# Design review: a nanobody against an HI1506-related protein

The target was an HI1506-related protein from Thermodesulfobacteriota, possibly just one domain of it. The site lay toward its C-terminus and comprised two helices, the loop between them and the tail that followed.

Target sequence: MIKITSKKAGFRRCGIAHPTTATEYPDGKFTEKQLKQLQAEPMLVIEVIAGEPDTGDDAKVSTAKELIALIEQAETVEELNALLPEGEKRTTVLEAYKKRGEDLTTAAE

Starting nanobody: QVQLQESGGGLEQPGGSLRLSCATSGVVSHFYDLGWYRQAPGKQRELVATFWDGERIYYADFVEGRFTISRDNAKNTVYLQMNGLRPEDTAVYYCHAIDLGYYYYGARHYWGQGTQVTVSS

Predicted complex (target, then binder):
Amino acid sequence: MIKITSKKAGFRRCGIAHPTTATEYPDGKFTEKQLKQLQAEPMLVIEVIAGEPDTGDDAKVSTAKELIALIEQAETVEELNALLPEGEKRTTVLEAYKKRGEDLTTAAE
Amino acid sequence: QVQLQESGGGLEQPGGSLRLSCATSGVVSHFYDLGWYRQAPGKQRELVATFWDGERIYYADFVEGRFTISRDNAKNTVYLQMNGLRPEDTAVYYCHAIDLGYYYYGARHYWGQGTQVTVSS
Repeated sequence: MIKITSKKAGFRRCGIAHPTTATEYPDGKFTEKQLKQLQAEPMLVIEVIAGEPDTGDDAKVSTAKELIALIEQAETVEELNALLPEGEKRTTVLEAYKKRGEDLTTAAE
Repeated sequence: QVQLQESGGGLEQPGGSLRLSCATSGVVSHFYDLGWYRQAPGKQRELVATFWDGERIYYADFVEGRFTISRDNAKNTVYLQMNGLRPEDTAVYYCHAIDLGYYYYGARHYWGQGTQVTVSS
């Protein structure tokens, strides 16, 4: 979920006139190209809201500790990359990802 | 905006060679993962080879020493030299990158459009 707030009323980017009040958009609303344009725009304040509600849904890891445990068990870089969610900002998760990748890769000398 | 553009695919005979290229562009100073995946018809996309943290390398087991990943930082390009080609290497080959994004926008996965490699049986 992405919150977009314009610093100026009526400011248009990616086909939308963004209001000065924070507006929430679902994850599928914008393409990757549009998201990069929006994030690069100085007139827009973009907040990516982590989608980690404790919903009881078995399809998604709900806590950083649960995801780190999966990361630490990855046996291939393919598995490791598949575990890294789009938009992941939690430093403990990112550090676990980097540390495990070092274990799975070799120095190019 | 990050863009990945593959080239170098084509038709080869078993035992032949191809060199794939992926030109990268955009304002990203540190791809954490930059390399190659492939997807054969009816199969899941699978990792072939990648640079990790710019200085480390990973090859999938099926590569068996036949492929070599390399890069030219002056040209912002990563390469996959494919030797000893086999019919099972037939797939669309995708350039893939991960940018960790840190505090700005978090981790981002990037994919190219793909280049077809066909190895006749």

Every structure and binding outcome here came from computation, not from experiment. Numbering runs sequentially along each chain and follows no antibody scheme. Each step altered the parent, meaning the best design up to that point.

In the starting model, binder Y32, W52 and L100 lay against the target helix bearing Y97 and K98, while binder D33 and Y37 hydrogen-bonded to N81 on the other helix. CDR2 ran along the target's tail, and CDR3 followed its L84–K89 loop.

## CDR3 along the target loop, with flanking contacts

Step 1 was Y58N+H109L. In CDR2, Y58 had rested on target T76 and V77, while H109 in CDR3 had touched and hydrogen-bonded to target L84 and E86. The variant ranked far lower and could not be placed reliably. Leucine cannot reproduce histidine's side-chain bond to the L84 backbone, but losing the tyrosine ring may also have mattered.

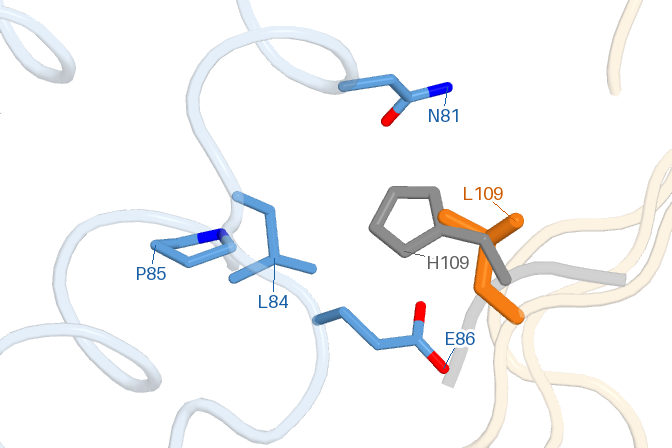
H109L on the parent's pose, with the old side chain in gray, the new one in orange and target N81, L84, P85 and E86 in blue. Only one of the repeated predictions is pictured each time, with dashes for its possible hydrogen bonds; some don't hold up in repeat predictions, and the text doesn't count them.

Step 2, A107L, enlarged a CDR3 alanine that touched target L84 and paired its backbone with G87 and E88. Predicted affinity was about the same, and the parent stayed. Leucine kept those contacts and added packing against E88, but binder Y37 lost its bond to target N81 and binder I98 lost contact with L84. The gain and losses may have cancelled.

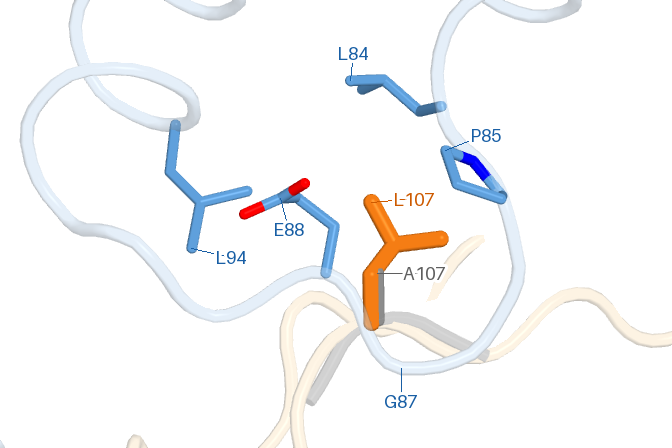
A107L beside target L84, P85, G87, E88 and L94, with the parent laid onto the new pose.

In step 3, Y103A removed a CDR3 ring that leaned on target T91. The design ranked level with the parent and was not kept. Alanine only grazed target K89, suggesting that the ring's contact had contributed little.

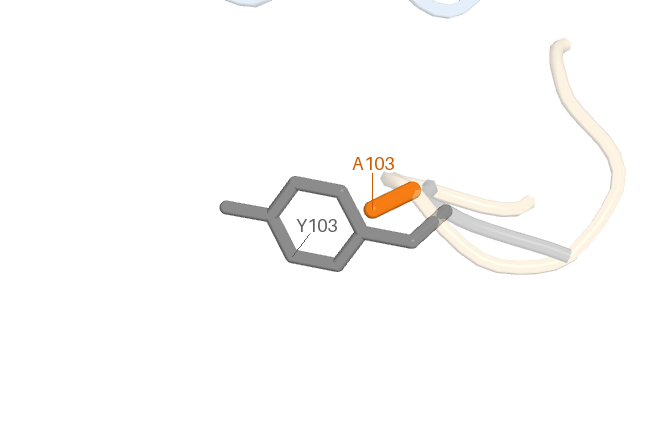
Y103A, with no target residue near enough to be drawn.

Step 4, D33R+G106A, changed the CDR1 aspartate bonded to target N81 and a CDR3 glycine that skimmed target G87, E88 and K89. The pair was predicted to impair binding severely, and no credible complex emerged. Arginine may have been too long for the space beside N81, or CDR3 may have needed glycine's backbone freedom.

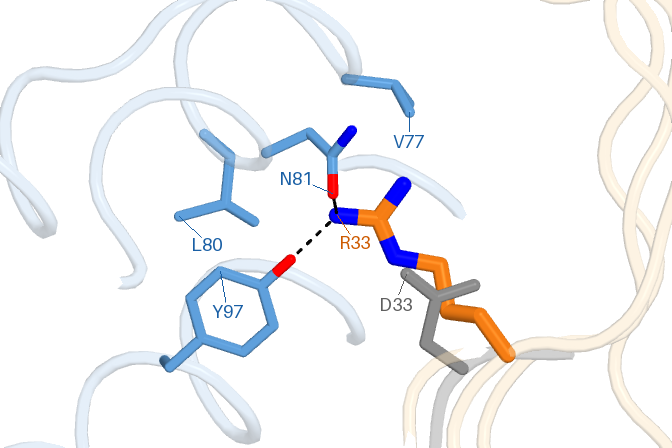
D33R among target V77, L80, N81 and Y97.

Step 5 introduced E55Y+H109Y. The backbone of CDR2 residue E55 had bonded to that of target A108, and binder H109 had held target L84 and E86. This was a far poorer predicted binder, with no dependable placement. Tyrosine might not have fitted where the smaller histidine reached the target backbone, although neither substitution was tested alone.

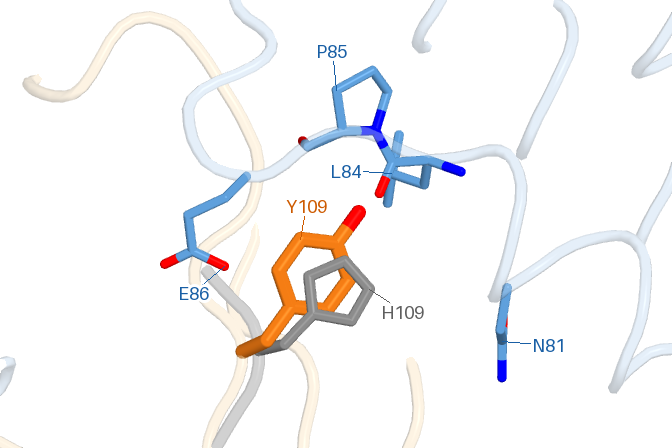
H109Y on the parent's pose, near target N81, L84, P85 and E86.

Step 6 was I57F+Y102F. In CDR2, I57 had paired with the backbone of target T106 and touched A108; Y102 in CDR3 had only brushed target K89 and K98. The ranking hardly moved, so the parent remained. F57 kept the backbone bond and spread over target T106, A107 and A108, while F102 made no lasting contact and binder Y32 lost its packing against target Y97. Covering more of the tail brought no evident net benefit.

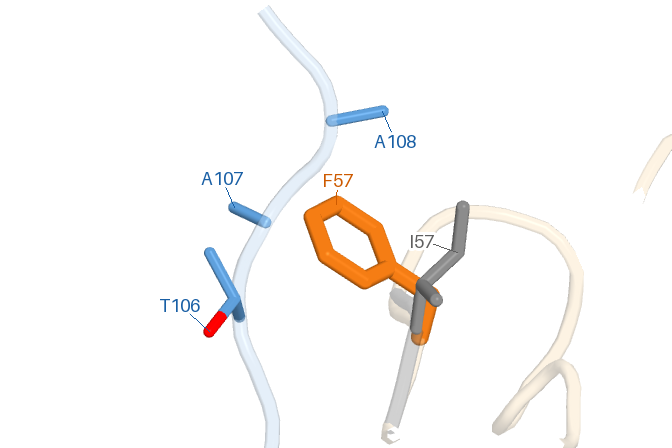
I57F alongside target T106, A107 and A108.

Both substitutions of step 7, I98F+Y105N, fell in CDR3. I98 had sat against target N81 and L84, whereas Y105 had scarcely reached target G87 and K89. Predicted affinity was far lower, and the binding geometry became uncertain. Phenylalanine may have crowded the interface, or the tyrosine may have supported CDR3's own shape.

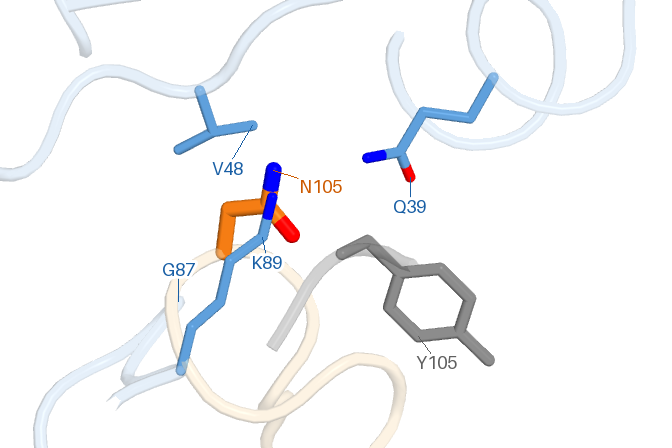
Y105N on the parent's pose, with target Q39, V48, G87 and K89.

## CDR2 and the target's tail

Step 8 made R56K+A107V. In CDR2, R56 had lain along target E102, T105 and T106, hydrogen-bonding to E102 and T105. Binder A107 had touched target L84 and paired with G87 and E88. Predicted binding was essentially unchanged, and the pair was dropped. Lysine formed a salt bridge with E102 and still touched T105, but binder E55 and I57 lost their backbone bonds to the tail, a possible trade-off. Valine, like leucine earlier, preserved the backbone pairing and added packing against E88.

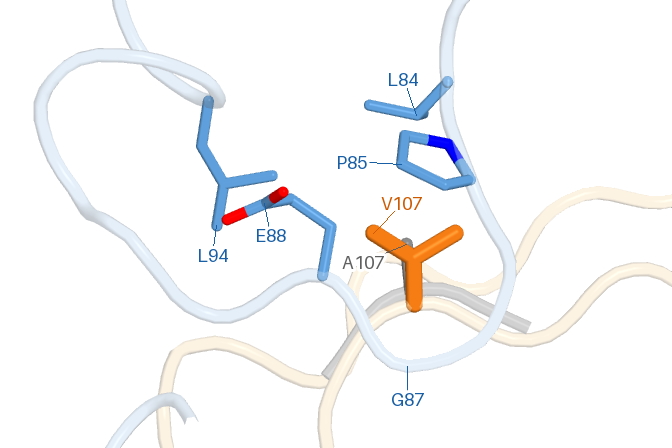
A107V next to target L84, P85, G87, E88 and L94.

Step 9, Y58H, put a smaller ring where tyrosine had covered target T76 and V77. It ranked about the same and was not carried forward. Histidine retained V77 and exchanged the T76 contact for a hydrogen bond to the backbone of target L104, apparently an even trade.

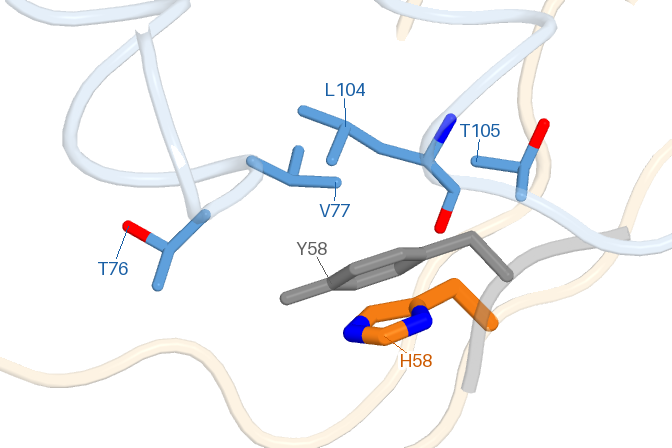
Y58H with target T76, V77, L104 and T105.

Step 10 combined I57V+Y103P. Binder I57 had bonded to the backbone of target T106 and touched A108, and binder Y103 had met target T91. The result was a better predicted binder and became the parent. Valine kept isoleucine's contacts and proline had no steady partner, so the contacts did not explain the gain. Proline may have stiffened CDR3 in a useful shape, but its effect could not be separated from valine's.

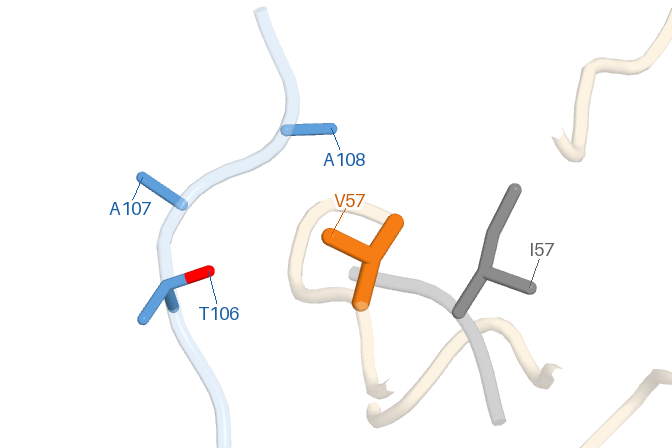
I57V beside target T106, A107 and A108.

Step 11 applied R56Q to this parent, whose arginine bonded to the backbone of target E102 and T105 and to the T105 side chain, and also touched T106. Predicted affinity fell sharply, leaving no trustworthy pose. Since lysine had been tolerated in step 8, a long, positively charged side chain probably mattered near the acidic E102.

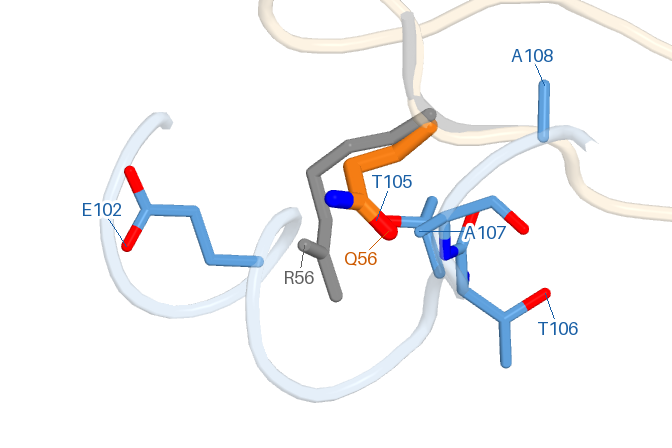
R56Q on the parent's pose, with target E102, T105, T106, A107 and A108.

In step 12, Y58W enlarged the ring over target T76 and V77. It ranked alongside the parent, which was retained. Tryptophan touched the same residues, while binder H109 lost its packing against target L84. The position seemed to accept aromatic rings of different sizes without rewarding bulk.

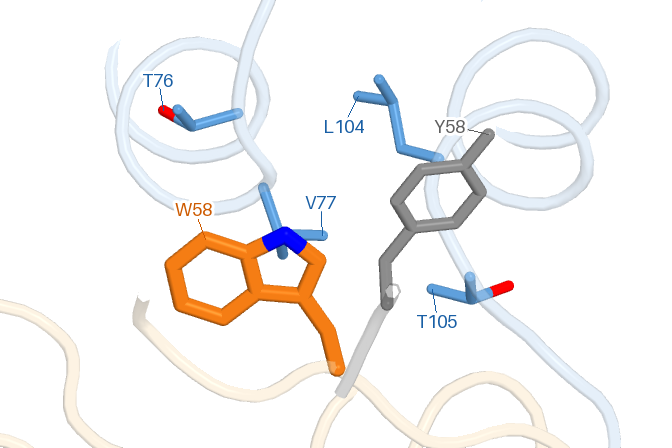
Y58W near target T76, V77, L104 and T105.

## CDR1 and CDR3 around target N81, L84 and Y97

Step 13, D33F+A107H, replaced the aspartate bonded to target N81 and the alanine lying against target L84, G87 and E88. The variant ranked far lower and had no convincing pose. Phenylalanine's side chain cannot hydrogen-bond to N81, and histidine may have suited the L84 surface less well than the aliphatic residues did. Either could have been responsible.

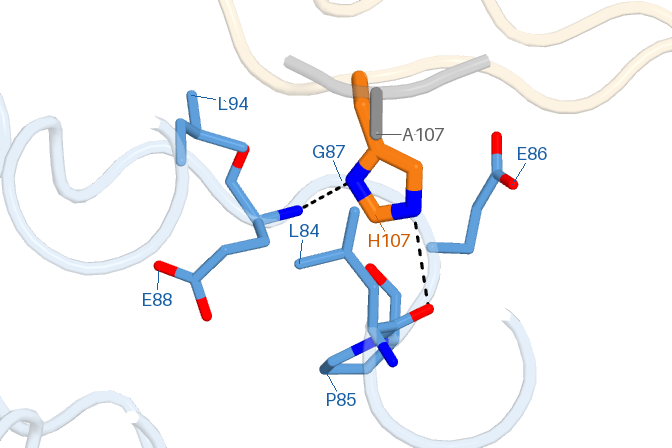
A107H among target L84, P85, E86, G87, E88 and L94.

Step 14 tested R108N at a CDR3 position that made only glancing contact with target E86. It was predicted to impair binding greatly, and the complex could not be modelled with confidence. So faint a contact did not account for the loss. Arginine may have supplied longer-range attraction to the acidic target loop, or helped to shape CDR3.

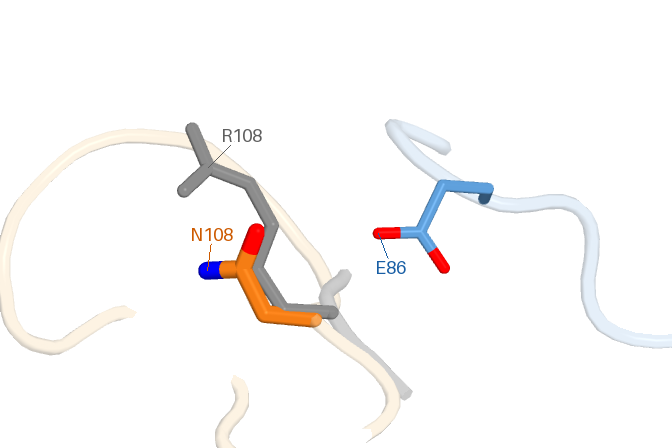
R108N on the parent's pose, beside target E86.

Step 15, L100T, changed the CDR3 leucine nestled against target Y97 and K98. A far poorer predicted binder resulted, with no reliable placement. Threonine is shorter and more polar, and probably could not cover the nonpolar surface offered by a tyrosine ring and the stem of a lysine.

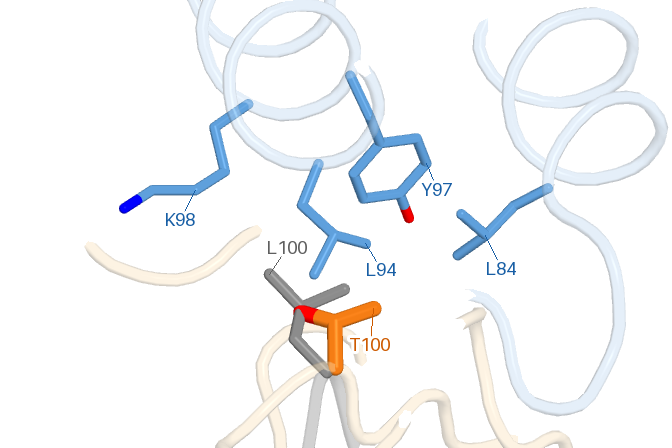
L100T on the parent's pose, with target L84, L94, Y97 and K98.

Step 16 was F51Q+H109I. F51 in CDR2 had no persistent target partner, while binder H109 had engaged target L84 and E86. Predicted affinity was much lower, and the pose was unresolved. Every variant replacing H109 had fared badly, consistent with a role for its side-chain hydrogen bond. Each carried a second substitution, however, and here glutamine could have disturbed the nanobody's own packing.

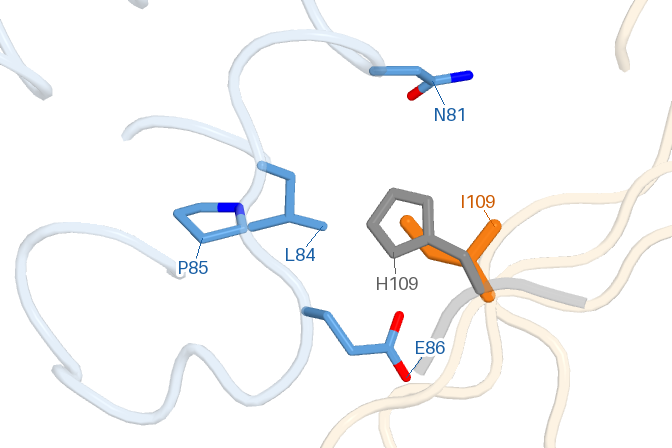
H109I on the parent's pose, next to target N81, L84, P85 and E86.

In step 17, D33N exchanged the acid bonded to target N81 for an amide of similar size. This was predicted to improve binding, and the variant became the parent. Asparagine kept the N81 bond and added one to target Y97. Binder W52 also gained contact with target K98, although H109 lost its packing against L84 and E86. An amide can both donate and accept hydrogen bonds and avoids burying a charge, which likely suited this spot between the helices.

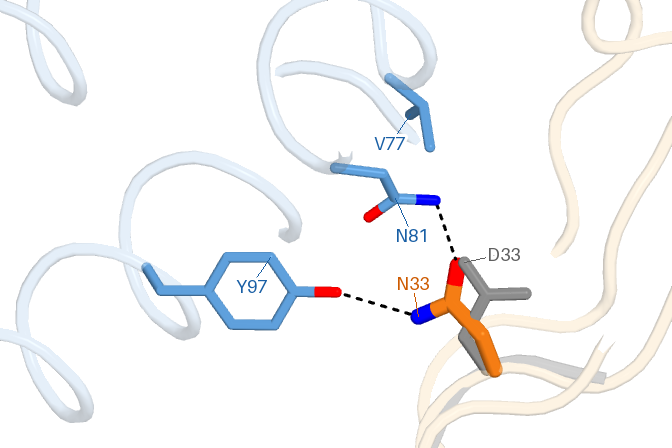
D33N with target V77, N81 and Y97.

## The helical face around target V77 and K98

Step 18 made W52I+R56T in CDR2. W52 had spanned target V77, L80, Y97, K98, G101 and T105, and R56 had engaged target E102, T105 and T106. The design ranked lower and was set aside. The pose shifted, leaving isoleucine against only V77 and threonine against only T105. Binder Y58 exchanged target T76 for T105, and binder E55 and V57 lost their backbone bonds to the tail. The smaller side chains probably could not bridge the same surface, though their separate costs were unknown.

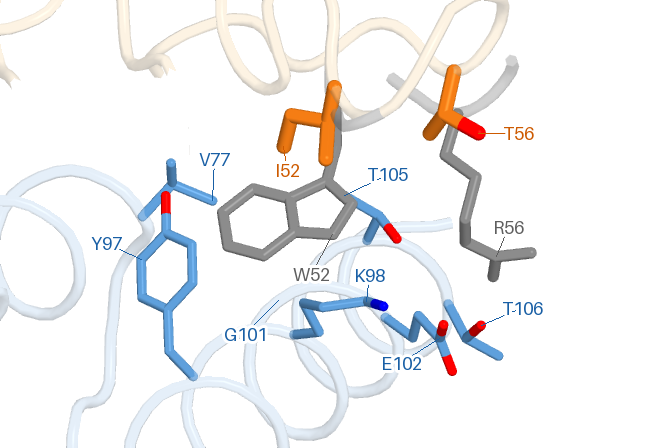
W52I+R56T with target V77, Y97, K98, G101, E102, T105 and T106.

Step 19, Y58I+L100N, replaced the ring on target T76 and V77 and the leucine on target Y97 and K98. Predicted affinity was far lower, so the parent stood. I58 touched target V77 and T105, but N100 found no stable partner, and binder E55 and R56 lost their bonds to the target backbone. New contacts, including a salt bridge from binder D53 to target K98, did not compensate, and D53 also approached the like-charged E102. Together with step 15, this suggested that position 100 needed a hydrophobic side chain, although Y58I may have contributed.

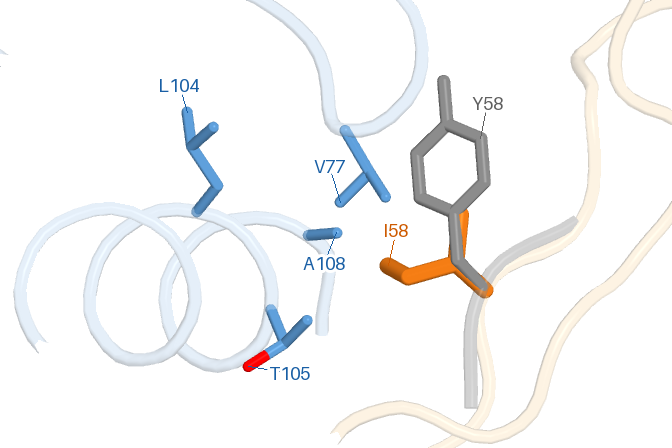
Y58I beside target V77, L104, T105 and A108.

## The interface as a whole

The best design came from step 17 and carried D33N+I57V+Y103P. It ranked far higher than the starting nanobody, and its interface was predicted with moderate confidence.

Final nanobody: QVQLQESGGGLEQPGGSLRLSCATSGVVSHFYNLGWYRQAPGKQRELVATFWDGERVYYADFVEGRFTISRDNAKNTVYLQMNGLRPEDTAVYYCHAIDLGYPYYGARHYWGQGTQVTVSS

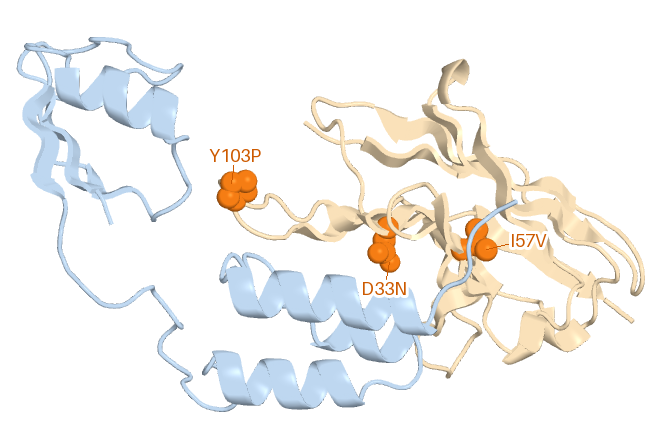
The final complex, with the target in pale blue, the binder in pale orange and the side chains of D33N+I57V+Y103P as orange spheres.

The predictions favored nonpolar cover of the target's helices, provided by binder W52, I98 and L100 with support from Y32 and L47. Within that surface they preferred a small, neutral amide at position 33, bonding to target N81 and Y97. Position 56 did best with a long, positive side chain near target E102, and position 58 accepted tyrosine, histidine or tryptophan over target V77.

At the edges, binder positions 57 and 107 bonded through their backbones and tolerated several nonpolar side chains, with no predicted reward for size. V57 and P103 were favored as a pair, and in the final model binder Y102 lay against target T91 and L94.

The clearest substitutions to avoid were R56Q, L100T and R108N, each of which sharply lowered predicted affinity alone. Evidence from paired substitutions also argued, less firmly, against bulky residues at 33 or 98, a smaller residue at 52 and replacement of H109.